# Reading a nanobody interface with a DUF1292 protein

The target, a DUF1292 domain-containing protein from Paenibacillus: MSTDEGIRFIERLKSVYGDAVEMTDERGKSRTWSLVAEFEYRGRAYAVLQPGEGRDAEPDLFRIVPEGDNGWQLETIDDDEEWEDVMERYDEIAFADQF

The starting binder, a 124-residue nanobody: EVQLVESGGGVVQPGRSLRLSCAASGFTFSDYIMHWVRQAPGKGLEWIGYIGSYGNTDYNPSLKSLVTISRDDSTNTLYLQMNSLRAEDTAIYYCAKSKYRYIINPTSLDNLYWGKGTLVTVSS

The predicted pose of the binder on its target:
């Protein structure tokens, strides 16, 4: 039985932005991303977001970092091992909850 | 080491135009939104606008008719063109780099790395 390795669901982005987050990318274009889940795992906070125009678009994973006193910002995860570890654990729980 | 160095400031007469430049180094310029911000004497910071790597821009509505932002990613240079300058445009003008690739609030001053600034004085 592991301690510290579980996912703990949170509502950091949801409490400030609701069910969707508008983000501007490096090209200067804004898109709405639907908030699928947010959680802490191994001492870090993460969000799973899906681009708003794509019923076919795959969700992506971001780290949640603070911005100012009352806001949050999202950081891309360039480390493929981190990305895969977090997403695999999340997928296991999301699949289990369906049954 | 992000470095942003503005140039082209100085004294200019009312009604004239001025083009500021910002030389960027220490990061991949085309991966980030770039901004201009100014601070007039005795006033707070005022966001002017940003430009993305494909030329998509957004401007402070109060300044939109007066300014144009452009960038040259081959020379890592950001530009601010200002037209019909007025005394109230006297300010220190800062080039700024976005901290993150995906930005939730792109007009927030909390998301920026700042240049040294260049002073523009509009005076008769």
């Amino acid at each position: 039985m592991s301690t510290d390795e579980g996912i703990r669901f949170i509502e950091r982005l949801k409490s400030v932005y609701g069910d969707a987050v508008e983000m501007t990318d490096e090209r200067g274009k804004s898109r709405t991303w639907s908030l699928v889940a947010e959680f802490e795992y191994r001492g870090r906070a993460y969000a799973v977001l899906q681009p708003g125009e794509g019923r076919d678009a795959e969700p992506d994973l971001f780290r949640i970092v603070p911005e100012g006193d009352n806001g949050w910002q999202l950081e891309t995860i360039d480390d493929d091992e981190e990305w895969e570890d977090v997403m695999e654990r999340y997928d296991e729980i999301a699949f289990a909850d369906q049954f | 080491e992000v470095q942003l160095v503005e140039s082209g400031g100085g004294v200019v007469q009312p009604g004239r135009s001025l083009r500021l430049s910002c030389a960027a180094s220490g990061f991949t310029f085309s991966d980030y939104i770039m901004h201009w911000v100014r601070q007039a004497p005795g006033k707070g910071l005022e966001w002017i606008g940003y430009i993305g790597s494909y030329g998509n821009t957004d401007y402070n509505p109060s300044l939109k008719s007066l300014v144009t932002i452009s960038r040259d990613d081959s020379t890592n240079t950001l530009y601010l063109q200002m037209n019909s300058l007025r005394a109230e445009d006297t300010a220190i003008y800062y080039c700024a780099k976005s901290k993150y690739r995906y930005i939730i609030n792109p007009t927030s001053l909390d998301n920026l790395y700042w240049g040294k600034g260049t002073l523009v004085t509009v005076s008769s």

The nanobody's CDR1 and CDR2 loops meet the target's Thr24–Lys29 stretch, which turns at Glu26 and Arg27. CDR3 pairs backbones with this stretch and reaches target residues including Met23, Phe62, Glu67 and Gln73. Numbering is sequential along each chain, rather than by an antibody scheme.

All structures and effects on binding here are computed, not measured. Each mutant is made from, and compared with, the best design so far, and every mutation is in the binder.

## Ile33→Leu + Arg101→Lys

Ile33 in CDR1 rests against target Thr24, Asp25, Glu26 and Gly28, while Arg101 in CDR3 shares a backbone hydrogen bond with Glu26. If this mutant were made, would it lose grip?

Prediction: No, its grip would tighten, and both mutations carry forward. Leu33 retains target Thr24 and Glu26, while Lys101 only grazes the surface. These sparser contacts do not explain the gain, and neither mutation can be credited alone.

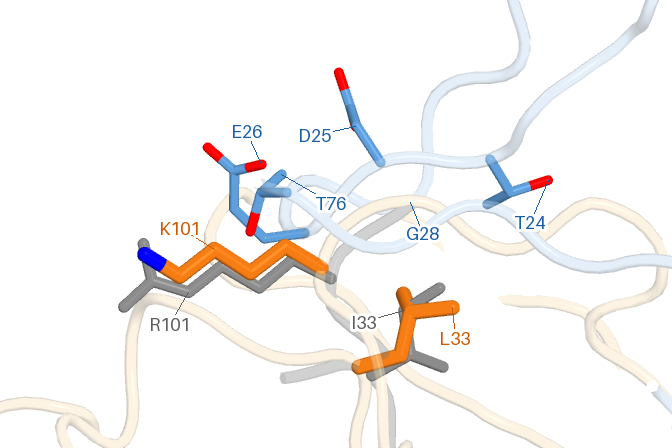
Ile33→Leu + Arg101→Lys, with old side chains gray, new ones orange, and target Thr24, Asp25, Glu26, Gly28 and Thr76 blue. Dashes in these pictures mark polar contacts in a single prediction; the discussion ignores those that don't recur across predictions.

## Gly55→Asp

Gly55 in CDR2 has no steady target contact. Should we expect this mutant to keep, gain or lose binding?

Prediction: It is likely to gain binding, and Asp55 carries forward. Asp55 makes no steady contact either, but binder Tyr50 now meets target Thr24, and binder Asn111 meets target Glu67. Replacing a flexible glycine may help indirectly by settling the loop.

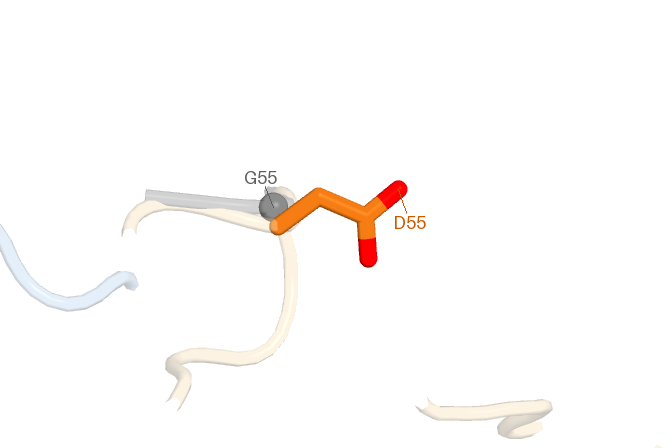
Gly55→Asp, with no target residue close enough to draw.

## Asp31→Ile + Tyr102→Pro

Asp31 in CDR1 brushes target Glu26, while Tyr102 in CDR3 nestles against target Met23, Asp25, Trp33, Phe62 and Thr76. Will the target be bound less tightly?

Prediction: Yes, far less tightly, and the pair is dropped. The binder can no longer be placed reliably. Proline removes both an aromatic ring and a backbone hydrogen-bond donor, a plausible cause, though Ile31 may contribute.

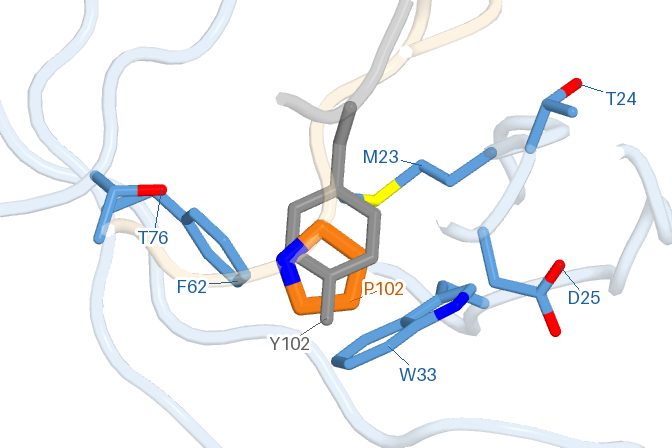
Tyr102→Pro beside target Met23, Asp25, Trp33, Phe62 and Thr76.

## Tyr100→Gly

Tyr100 in CDR3 lies across target Val65, Gln73 and Glu75. With glycine here, would the binder lose grip?

Prediction: Yes, its grip would loosen greatly, so Tyr100 stays. Gly100 only skims target Leu74 and Thr76, and binder Tyr50, Tyr102 and Asn111 lose packing. New hydrogen bonds to target Pro66, Gly68 and Thr76 apparently cannot replace the ring.

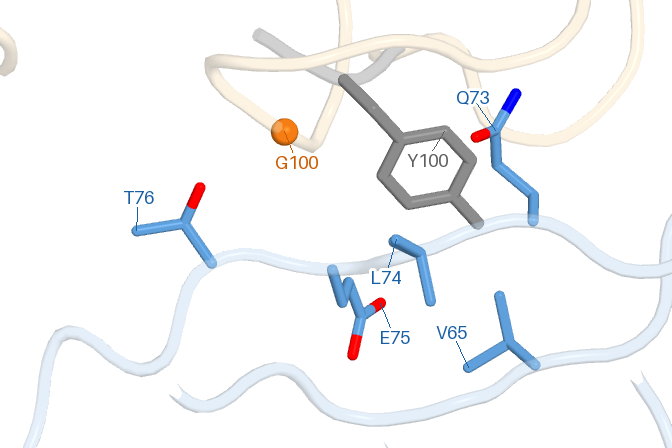
Tyr100→Gly beside target Val65 and Gln73–Thr76.

## Gly52→Tyr

Gly52 in CDR2 lightly touches target Glu26, Arg27 and Gly28. Is binding expected to hold, rise or fall with tyrosine?

Prediction: It is likely to fall sharply, so Gly52 stays. No dependable bound arrangement emerges, perhaps because a large ring has no room so near the target's turn.

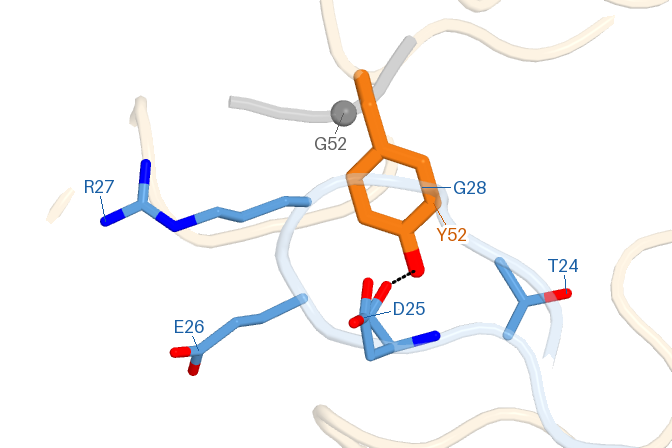
Gly52→Tyr beside target Thr24–Gly28.

## Asn111→Lys

Asn111 in CDR3 touches and hydrogen-bonds to target Glu67. Will the target be held less tightly with lysine?

Prediction: Yes, far less tightly, so Asn111 stays. Lys111 still touches Glu67, but its hydrogen bond disappears, as does that of binder Ser108. Glu67 instead gains a salt bridge with binder Lys99 and a hydrogen bond with binder Tyr100. The original bonding geometry seems to matter more than an added opposite charge.

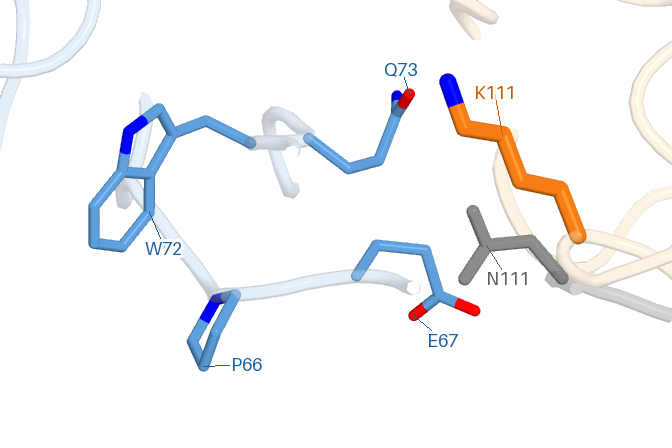
Asn111→Lys beside target Pro66, Glu67, Trp72 and Gln73.

## Asp31→Ser + Tyr102→Val

Binder Asp31 grazes target Glu26, and binder Tyr102 covers target Met23, Asp25, Trp33, Phe62 and Thr76. Would this mutant lose grip?

Prediction: Yes, its grip would loosen, and the pair is dropped. Ser31 still grazes Glu26, while Val102 reaches only Met23 and Asp25. Valine is probably too short to meet the target's aromatic residues, although its effect is not isolated.

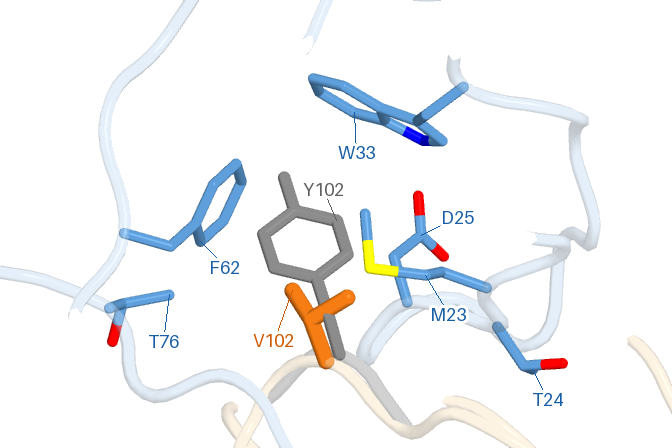
Tyr102→Val beside target Met23, Asp25, Trp33, Phe62 and Thr76.

## Leu33→Tyr

In the best design so far, Leu33 leans on target Thr24. Do we expect tyrosine to keep, gain or lose binding?

Prediction: A large loss is likely, so Leu33 stays. The binder's placement becomes uncertain, suggesting that the ring is too bulky beside this target strand.

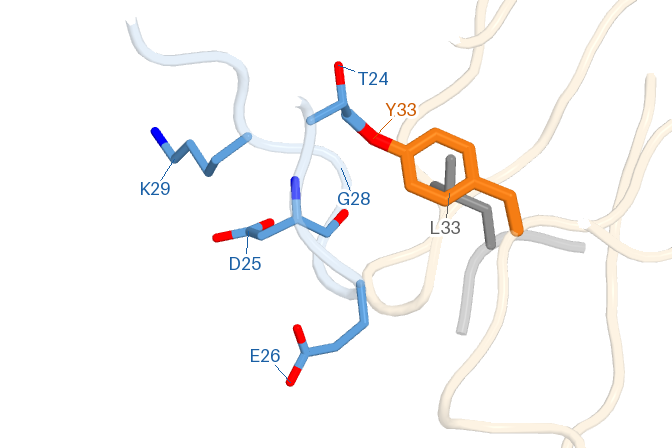
Leu33→Tyr beside target Thr24, Asp25, Glu26, Gly28 and Lys29.

## Tyr50→Phe

Tyr50 in CDR2 also rests on target Thr24. Will the target be bound less tightly without the tyrosine's hydroxyl?

Prediction: No, about equally tightly, and Tyr50 stays. Phe50 only brushes target Thr24 and Gly28, so the hydroxyl and the closer contact appear to contribute little.

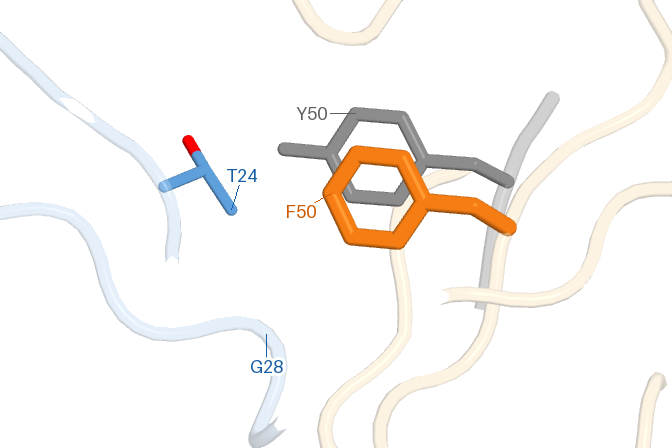
Tyr50→Phe beside target Thr24 and Gly28.

## Ile103→Ser

Ile103 in CDR3 forms a backbone-to-backbone hydrogen bond with target Thr24. Would serine loosen the grip?

Prediction: No, the grip stays about the same, and Ile103 is retained. Ser103 preserves the bond, although binder Leu33 and Tyr50 lose their packing against Thr24. This position probably works mainly through its backbone.

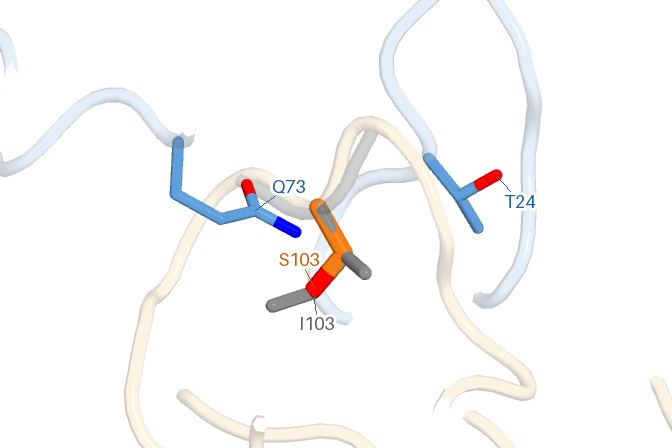
Ile103→Ser beside target Thr24 and Gln73.

## Lys101→Ser

In the best design so far, Lys101 shares a backbone hydrogen bond with target Glu26. Is this mutant expected to keep, gain or lose binding?

Prediction: It is likely to lose a great deal, so Lys101 stays. The modelled complex becomes unreliable, which a backbone contact alone does not explain. Arginine and lysine are both long and positive, and may suit this acidic part of the target.

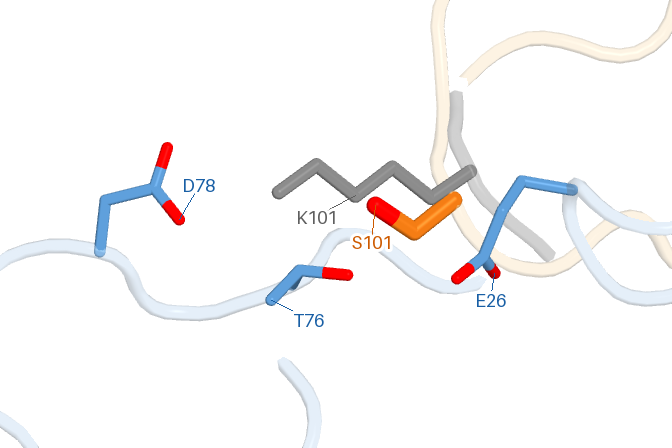
Lys101→Ser beside target Glu26, Thr76 and Asp78.

## Tyr100→Asn

The binder's Tyr100 spans target Val65, Gln73 and Glu75. Will the target be bound less tightly with a small amide here?

Prediction: Yes, far less tightly, so Tyr100 stays. Asn100 touches Glu75 and hydrogen-bonds to the backbone of target Leu74, but gives up Val65 and Gln73. Binder Tyr102 also loses target Thr76. As with glycine, the missing broad surface is the likely cost.

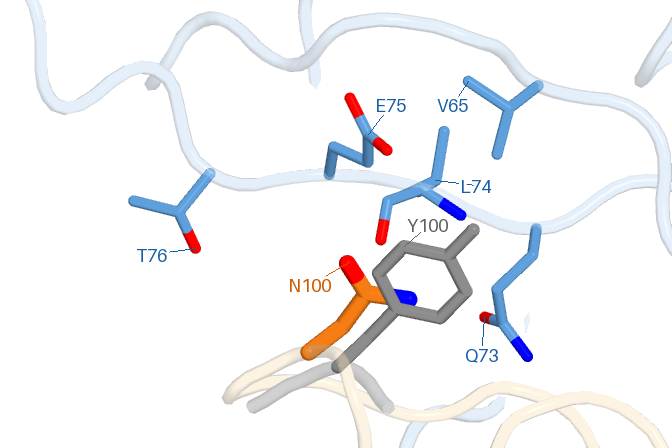
Tyr100→Asn beside target Val65 and Gln73–Thr76.

## Tyr54→Glu + Asn105→Asp

Tyr54 in CDR2 lies against target Arg27, while Asn105 in CDR3 skims target Tyr17 and Gln73. If this mutant were made, would it lose grip?

Prediction: No, its grip would tighten, and both mutations carry forward. Glu54 stays against Arg27, and Asp105 grazes target Glu67. Binder Tyr102 and Asp110 gain hydrogen bonds to target Gln73 and Gly68 respectively, while binder Asn111 loses packing against Glu67. Glutamate may complement the positive Arg27, but no salt bridge is seen, and either mutation could be responsible.

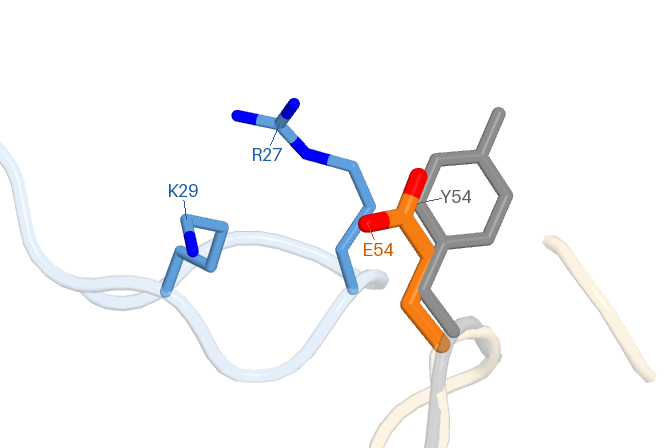
Tyr54→Glu beside target Arg27 and Lys29.

## Pro106→Leu

Pro106 in CDR3 sits against target Thr24. Should we expect binding to hold, rise or fall with leucine?

Prediction: It is likely to fall, so Pro106 stays. Leu106 keeps the contact and binder Leu33 gains target Asp25 and Glu26, but binder Asn111 loses a hydrogen bond to target Glu67. Proline's rigidity may help hold CDR3 in shape.

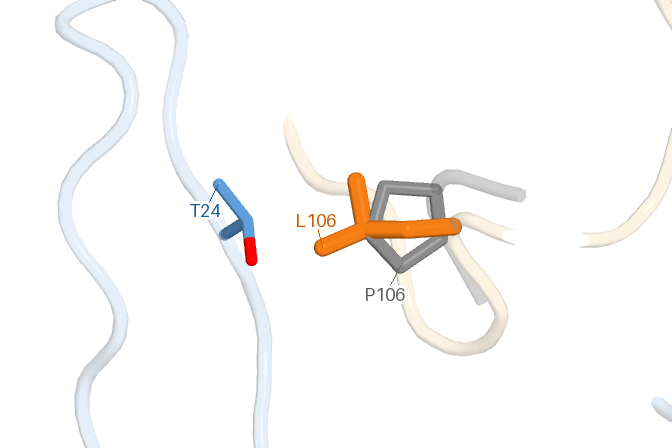
Pro106→Leu beside target Thr24.

## Asp31→Lys + Leu33→Asn

In CDR1, Asp31 brushes target Glu26 and Leu33 rests on target Thr24. Will the target be bound less tightly after these mutations?

Prediction: Yes, far less tightly, and the pair is dropped. Lys31 still only brushes Glu26. Asn33 trades Thr24 for Glu26 and hydrogen-bonds to the target backbone at Asp25 and Gly28, while binder Tyr50 and Lys101 also gain bonds. These may not repay the cost of stripping water from an amide, though Lys31 could share the blame.

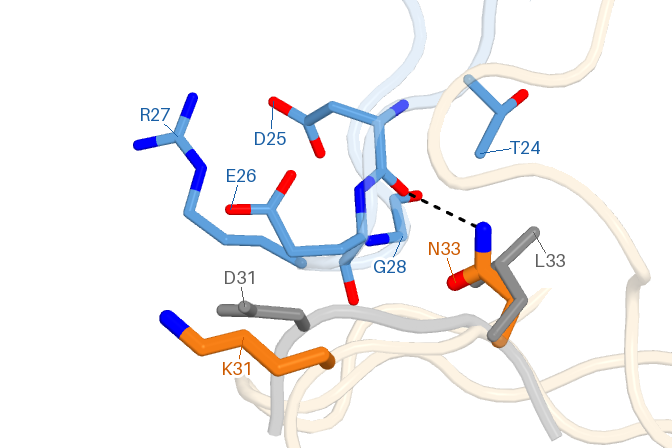
Asp31→Lys + Leu33→Asn beside target Thr24–Gly28.

## Tyr100→Asn, with Glu54 and Asp105 present

In the best design so far, Tyr100 still covers target Val65, Gln73 and Glu75. Would asparagine loosen the grip in this setting?

Prediction: Yes, the grip would loosen greatly, so Tyr100 stays. Asn100 touches Glu75 and hydrogen-bonds to target Leu74 and Thr76, while binder Ser53, Tyr102 and Asn111 lose hydrogen bonds. Again, polar contacts seem a poor substitute for the ring.

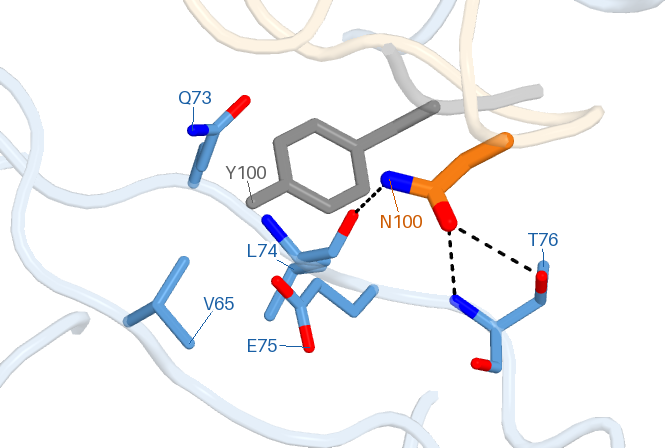
Tyr100→Asn beside target Val65 and Gln73–Thr76.

## What this target wants from a binder

The best design overall carries Ile33→Leu + Tyr54→Glu + Gly55→Asp + Arg101→Lys + Asn105→Asp. It is predicted to bind far better than the start, with a confidently modelled interface.

Its sequence: EVQLVESGGGVVQPGRSLRLSCAASGFTFSDYLMHWVRQAPGKGLEWIGYIGSEDNTDYNPSLKSLVTISRDDSTNTLYLQMNSLRAEDTAIYYCAKSKYKYIIDPTSLDNLYWGKGTLVTVSS

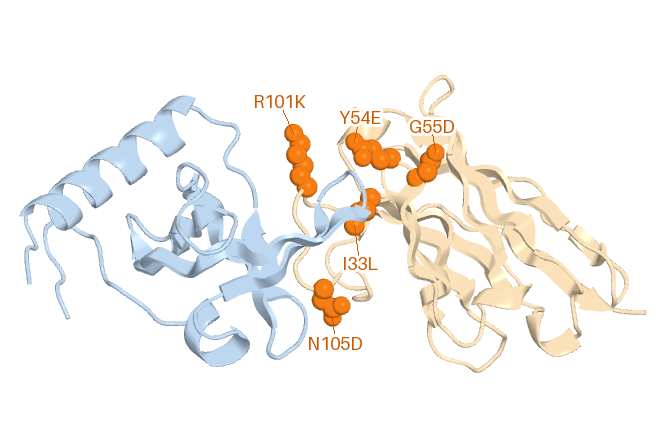
The final complex, with the target pale blue, the binder pale orange, and side chains that differ from the start as orange spheres.

The predictions favor an interface carried by CDR3, with Tyr100 over target Val65, Gln73 and Glu75, and probably Tyr102 against target Met23, Trp33 and Phe62. They also favor a long positive side chain at binder position 101, proline at 106, and Asn111 hydrogen-bonding to target Glu67. Binder Ile104 packs against target Tyr17, Val21, Met23 and Leu74, but is untested.

In the binder's other loops, they favor a medium aliphatic residue at 33, glycine at 52 and aspartate at 55, with Glu54 supported only alongside Asp105. Position 50 tolerates phenylalanine, and 103 tolerates serine. The predictions argue against bulky rings at 33 or 52, shrinking the tyrosines at 100 or 102, and assuming that extra hydrogen bonds or an opposite charge must help.